Let's begin with an isoleucine. It sits on a strand of our target, a bacterial 3-alpha-(or 20-beta)-hydroxysteroid dehydrogenase, and offers a binder both a backbone to pair with and a greasy side chain to cover.

Here is the target: MGRVDNKVALISGGARGMGASHARLLVAEGAKVVIGDILDDDGRNLADELGPAARYVHLDVTKPEHWTAAAATAVGEFGRLNVLVNNAGIINYGPLKTFDLTKWQHILDVNVTGTLLGIQAVIDPMIAANGGSIVNISSIEGLRGAAWVHGYVTSKWAVRGLTKSAALELAPTTFGSTPFTRVSSALR

And here is our starting minibinder, 65 residues long: MSSSSDRPFLFADIDPEEGRLILIISSDGEEEEEKIFDEEDFEIDEDDTEEEILEKMFEIVLDYL

Structure prediction before any mutation:
Amino acid sequence: MGRVDNKVALISGGARGMGASHARLLVAEGAKVVIGDILDDDGRNLADELGPAARYVHLDVTKPEHWTAAAATAVGEFGRLNVLVNNAGIINYGPLKTFDLTKWQHILDVNVTGTLLGIQAVIDPMIAANGGSIVNISSIEGLRGAAWVHGYVTSKWAVRGLTKSAALELAPTTFGSTPFTRVSSALR
Amino acid sequence: MSSSSDRPFLFADIDPEEGRLILIISSDGEEEEEKIFDEEDFEIDEDDTEEEILEKMFEIVLDYL
Repeated sequence: MGRVDNKVALISGGARGMGASHARLLVAEGAKVVIGDILDDDGRNLADELGPAARYVHLDVTKPEHWTAAAATAVGEFGRLNVLVNNAGIINYGPLKTFDLTKWQHILDVNVTGTLLGIQAVIDPMIAANGGSIVNISSIEGLRGAAWVHGYVTSKWAVRGLTKSAALELAPTTFGSTPFTRVSSALR
Repeated sequence: MSSSSDRPFLFADIDPEEGRLILIISSDGEEEEEKIFDEEDFEIDEDDTEEEILEKMFEIVLDYL
């Protein structure tokens, strides 16, 4: 037991569903967690359930200032931040020919930009913690085989690309040198 | 003092709908290593729900955190 002793995790979309399951598992395995969501009652109830190992913060993943406050809560309450679980996400639907551009932009804002903002917010705390882990969840609960989810599918591939791109940049940073981009051979 | 040598950034992408977990880990001074886990690697049962599959994938990620 205690596979994640000494870890402090920030979880977006953590108030219910699989985000809540991840929070419970992390605490059961020795971590401290900050649960970020917009579902404030559910999130506070979960934090109360988990006790002193958990805190809840209001976190709209599209707002950089919410991410700043969430990261500060992890460091202030638990002394570090070294795990990020980007679990928040939305889905919407429409036939390809007439897919609504407002819905399209909204899903990219939450699923893609929200993931980027989370990564940005944890870089400095993770460097201070001598590294960290960023886990991007590319799933919405109960969604297998759904049609007409063009924005959602696009956002999954975008997050996968962002994951690889961020990994290429951040590996040199954890070793104390002036960062530079190592792009060419690793992206094939 | 040298930089951390045994704890680089780890990135993971979990997609239970495609049955795929991608881990991206780098060693000191080396290119990042991409590890891909497919359904065979997760001990997935025919009766598993998508939620159970995601939990099994997250369990593997815990060992790398």

Every structure and change in binding that follows is a computer's prediction, with nothing measured in the laboratory.

That isoleucine is target I134. The binder's first strand pairs with the target backbone from G132 to S138, and lays its own F11 against I134. The binder's helix, meanwhile, covers target M18, H22, L25 and L26. Each variant is built on the running best, initially this design, and compared with it.

## Variant 1

L10Q with L54F gives a poorer predicted binder. On the first strand, glutamine preserves the backbone bonds to target G132 and I134. On the helix, phenylalanine keeps target M18 but loses H22 and I137, and the binder shifts. Perhaps the ring fits badly, though we can't separate the two substitutions.

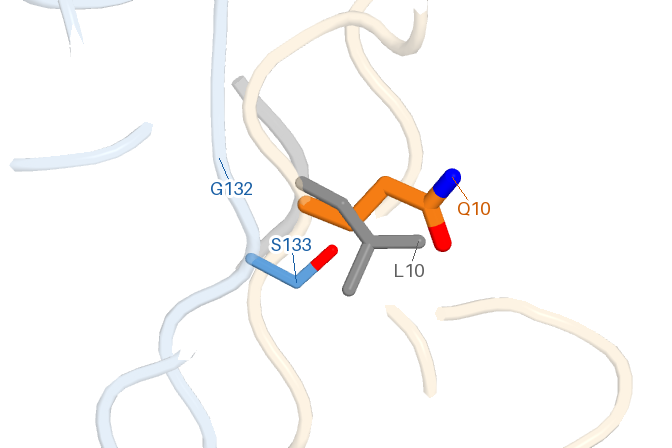
L10Q beside target G132 and S133, with the old side chain gray, the new one orange and the target's residues blue. Only one of the repeated predictions is pictured each time, with dashes for its possible hydrogen bonds; the discussion ignores those that don't recur across predictions.

## Variant 2

Next come P8A, L54Q and L65M, and the predicted effect is positive. Alanine has the backbone NH that proline lacks, and position 8 now pairs with target N130 and G132. Binder Q54 gives up target I137 but hydrogen-bonds to H22, while the terminal M65 adds target S133. Any of these could help, and all carry forward.

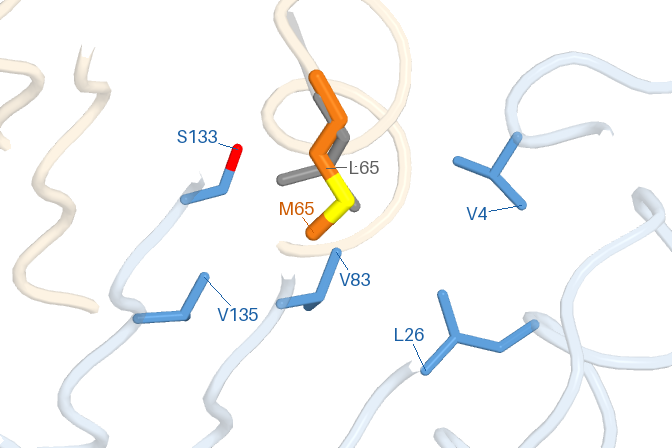
L65M among target V4, L26, V83, S133 and V135.

## Variant 3

A8S, R20E and S26A leave predicted binding about the same. On the second strand, E20 replaces a like-charge encounter with a salt bridge to target R160, and positions 8 and 26 keep their partners. Attractive as that bridge looks, the set brings no net gain and is dropped.

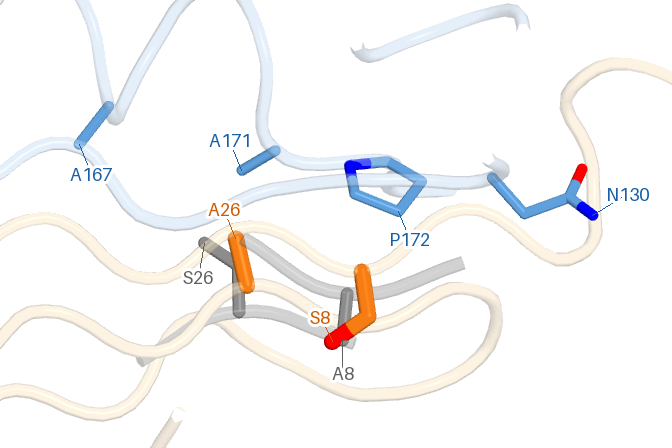
A8S and S26A with target N130, A167, A171 and P172.

## Variant 4

With F9S, D13N and E50A, the predicted effect is neutral. Position 9 trades target M126, G131 and L170 for A171 and F175. Binder N13 adds a hydrogen bond to the backbone of target N136, while A50 loses glutamate's bonds to target G142 and R144. Gains and losses may cancel, and we stay with variant 2.

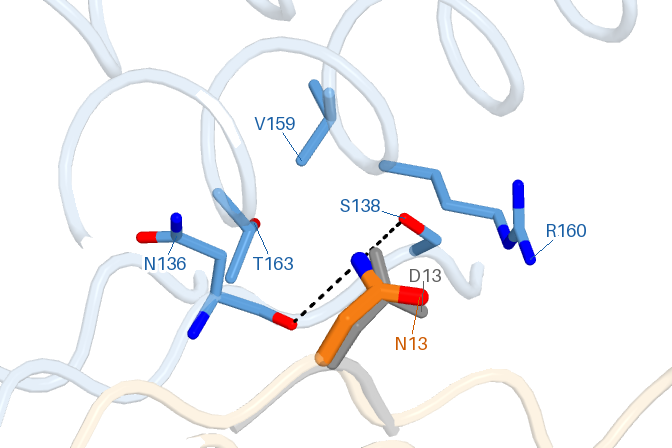
D13N near target N136, S138, R160 and T163.

## Variant 5

L10F, F11L and D13P make a far poorer predicted binder. Position 10 loses its backbone pairing, position 11 leaves the pocket around target I134, and the binder settles differently, against target A186 to R188. A mid-strand proline plausibly disrupts the sheet, though the other substitutions may share the blame.

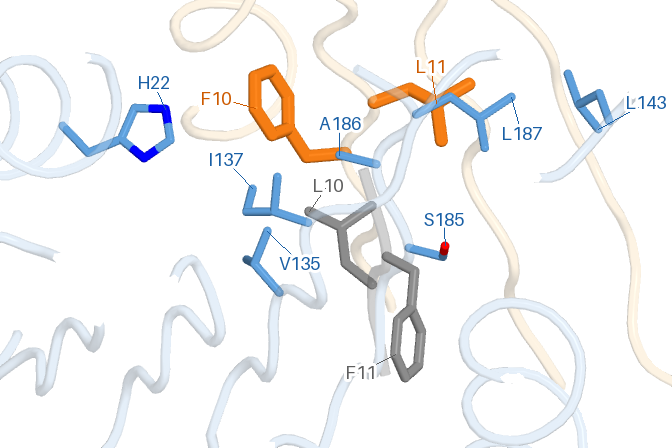
F11L and L10F, with the old binder overlaid on the new pose, near target H22, I137 and A186.

## Variant 6

For F11W and I14V, the predicted effect is strongly negative. Tryptophan reaches target I119 but loses L170, and valine loses target V135 and the backbone bond to N136. The binder shifts, suggesting that this strand is sensitive to side-chain size at one or both positions.

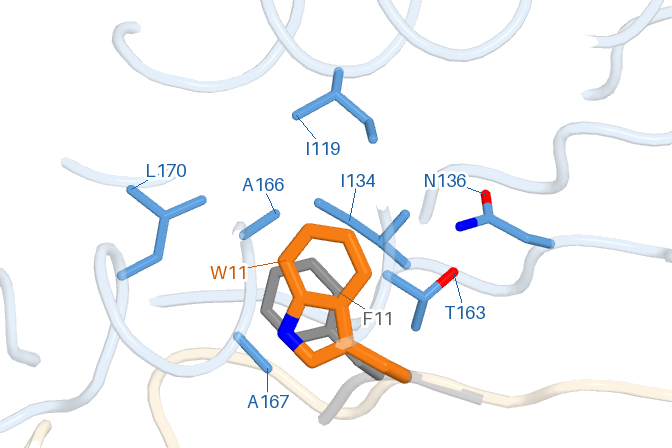
F11W among target I119, I134, T163, A166, A167 and L170.

## Variant 7

Now take F9V, E18P and D28G: a much poorer predicted binder. Valine loses the ring's packing against target M126, G131 and L170, and glycine lets go of target P172. Beside the new proline, binder E17 loses its bonds to target Y152 and K156, so a distorted loop may contribute as the binder shifts.

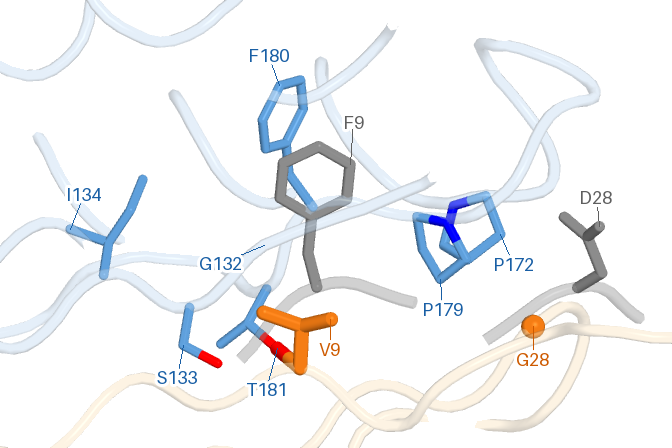
F9V and D28G with target G132, P172 and P179.

## Variant 8

R7M, D13L and E51D yield a better predicted binder. Loop residue M7 keeps target I127 and N130. Binder L13 exchanges a hydrogen bond to target S138 for packing against N136, still touching R160. The shorter D51 stops pressing on target E141, though their charges remain close. Placing less charge against the target may be the benefit, and this becomes the running best.

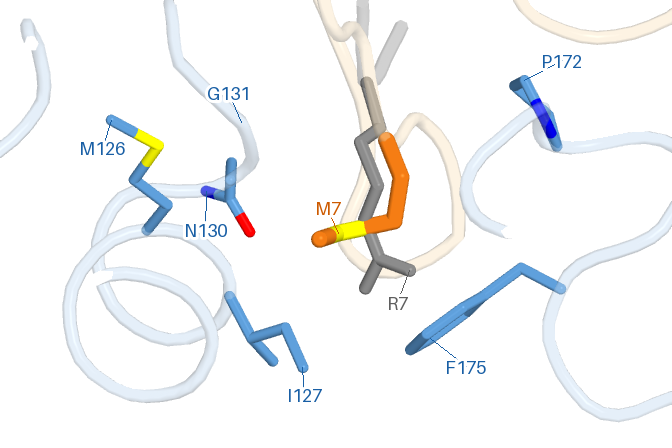
R7M near target M126, I127, N130 and P172.

## Variant 9

The predicted effect of S26I with D51F is sharply negative. Position 26 moves from target A171 and P172 to K164 and A167. Binder F51 escapes the charge of target E141 and touches G17 and M18, but the whole binder shifts. Added bulk may be hard to accommodate, and neither substitution stays.

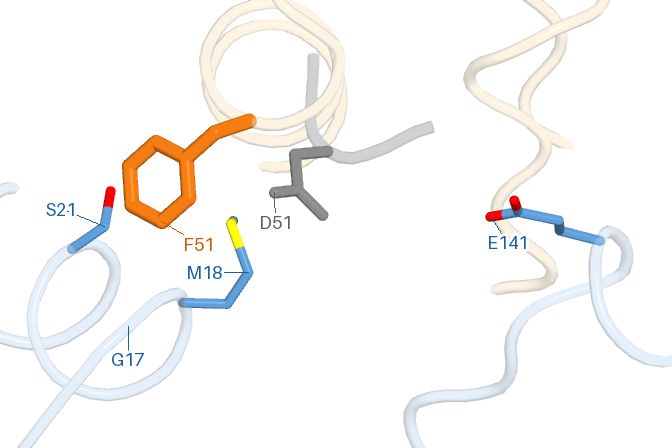
D51F beside target G17, M18, S21 and E141.

## Variant 10

D6K and D28E, both in loops, have a positive predicted effect. The longer glutamate rests against target P172, which aspartate only grazes in variant 8. Lysine itself hardly engages, but its neighbours do: binder S5 hydrogen-bonds to target N130, and binder M7 reaches target P172. The gain may be partly indirect. We keep both substitutions.

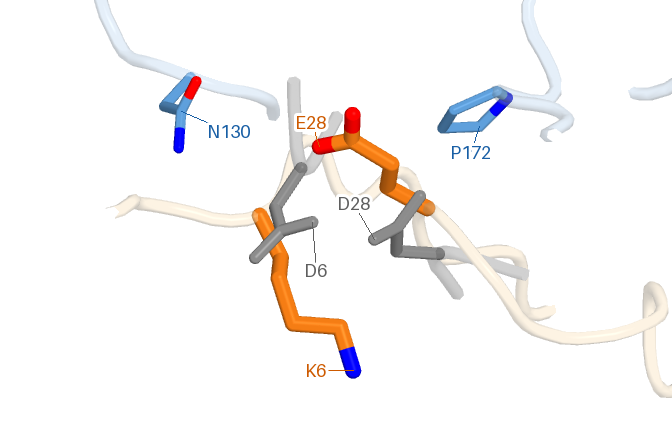
D28E and D6K with target N130 and P172.

## Variant 11

S27I plus L62V produces a far poorer predicted binder. Position 27 loses its faint touch on target P172, and helix position 62 loses target L25 and E29. The binder adopts a different pose, which these local changes don't readily explain.

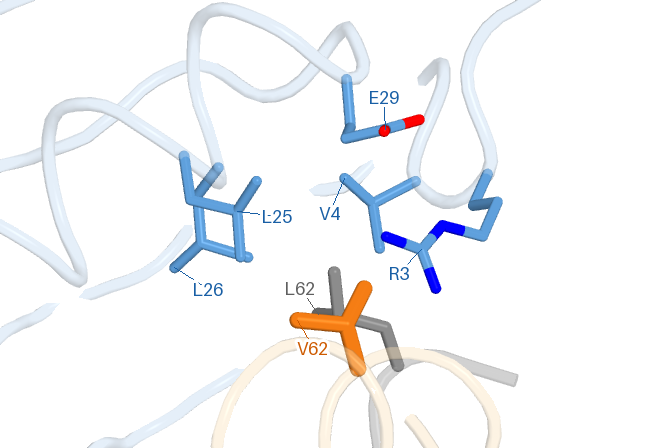
L62V with target R3, V4, L25, L26 and E29.

## Variant 12

Combine M1P, R20E and L62V, and predicted binding is essentially unchanged. Position 1 stays clear of the target, E20 again bridges to target R160, and V62 touches only target R3. So valine can be tolerated here, which points to S27I, or its pairing with L62V, in the previous variant. The running best stands.

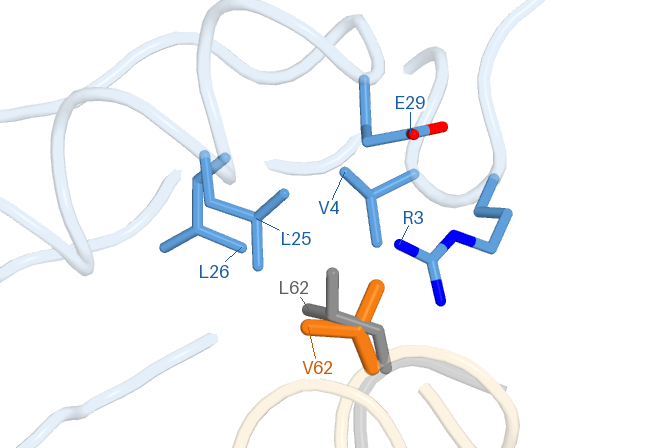
L62V near target R3, L25, L26 and E29.

## Variant 13

F9V, E18Q and E55A have a strongly negative predicted effect. Valine again makes only glancing contact, alanine removes the helix's hydrogen bonds from position 55 to target S21 and H22, and the binder shifts. Remember that variant 4 tolerates serine at position 9, so losing the ring is an incomplete explanation.

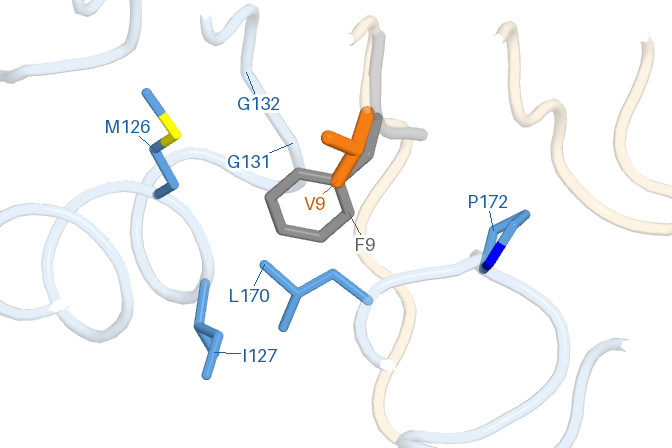
F9V beside target M126, G131, G132 and L170.

## Variant 14

With L10M, E18W and E34D, we get a much poorer predicted binder. Positions 10 and 34 keep their contacts. Tryptophan spreads over target V153, K156 and W157, where glutamate only brushes K156, but neighbouring binder E17 loses target S139. The new packing may come at the loop's expense.

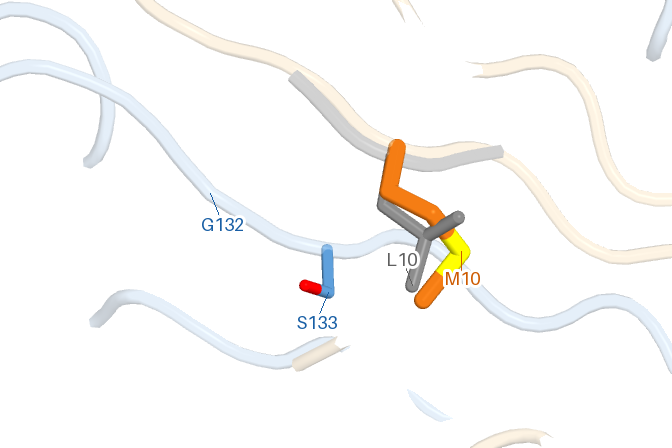
L10M alongside target G132 and S133.

## Variant 15

For M7L, S27V and Q54L, the predicted effect is negative. Binder L7 loses target I127 and P172, while position 27 stays peripheral. Binder L54 still touches target H22 but cannot hydrogen-bond to it, and binder E55 loses its bond there too. That histidine may prefer polar partners.

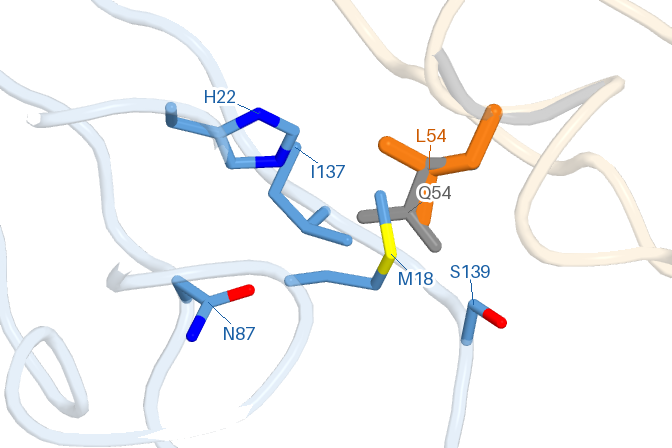
Q54L near target M18, H22 and I137.

## What the predictions favor

Our best design is variant 10, a far better predicted binder than the start, carrying D6K, R7M, P8A, D13L, D28E, E51D, L54Q and L65M.

Its sequence is: MSSSSKMAFLFALIDPEEGRLILIISSEGEEEEEKIFDEEDFEIDEDDTEDEIQEKMFEIVLDYM

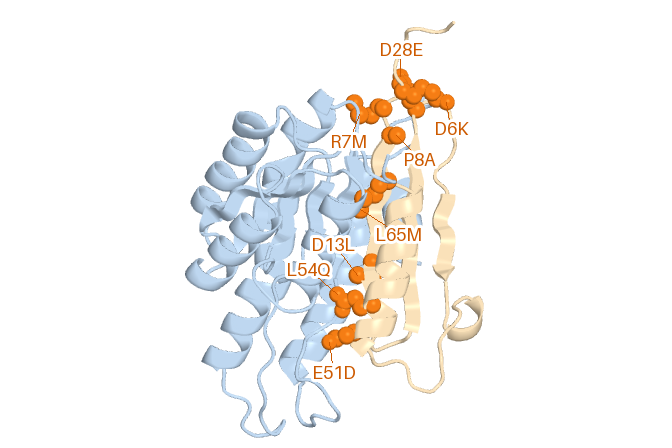
The final complex, with the target pale blue, the binder pale orange and side chains that differ from the start as orange spheres.

So what does this target want? Because substitutions come in groups, our answers are inferences. The predictions favor a binder strand paired with the target from position 8 to 14 and free of proline. Its side chains are hydrophobic: alanine at 8, phenylalanine at 9 and 11, leucine at 13 and isoleucine at 14.

On the binder's helix, they favor hydrogen-bonding side chains at 54 and 55, facing target H22, followed by hydrophobic F58 and L62. Binder acids D15 and E17 meet target K156, E34 meets target K164, and E59 and D63 meet target R3. In the loops, long side chains at 7 and 28 reach target P172.

The predictions argue for caution with valine at binder position 9, resized residues at 11 and 14, branched side chains at 26 and 27, and aromatic rings at 51 and 54. They also favor leaving binder E18 alone: it scarcely meets the target, yet every variant that replaces it is a far poorer predicted binder.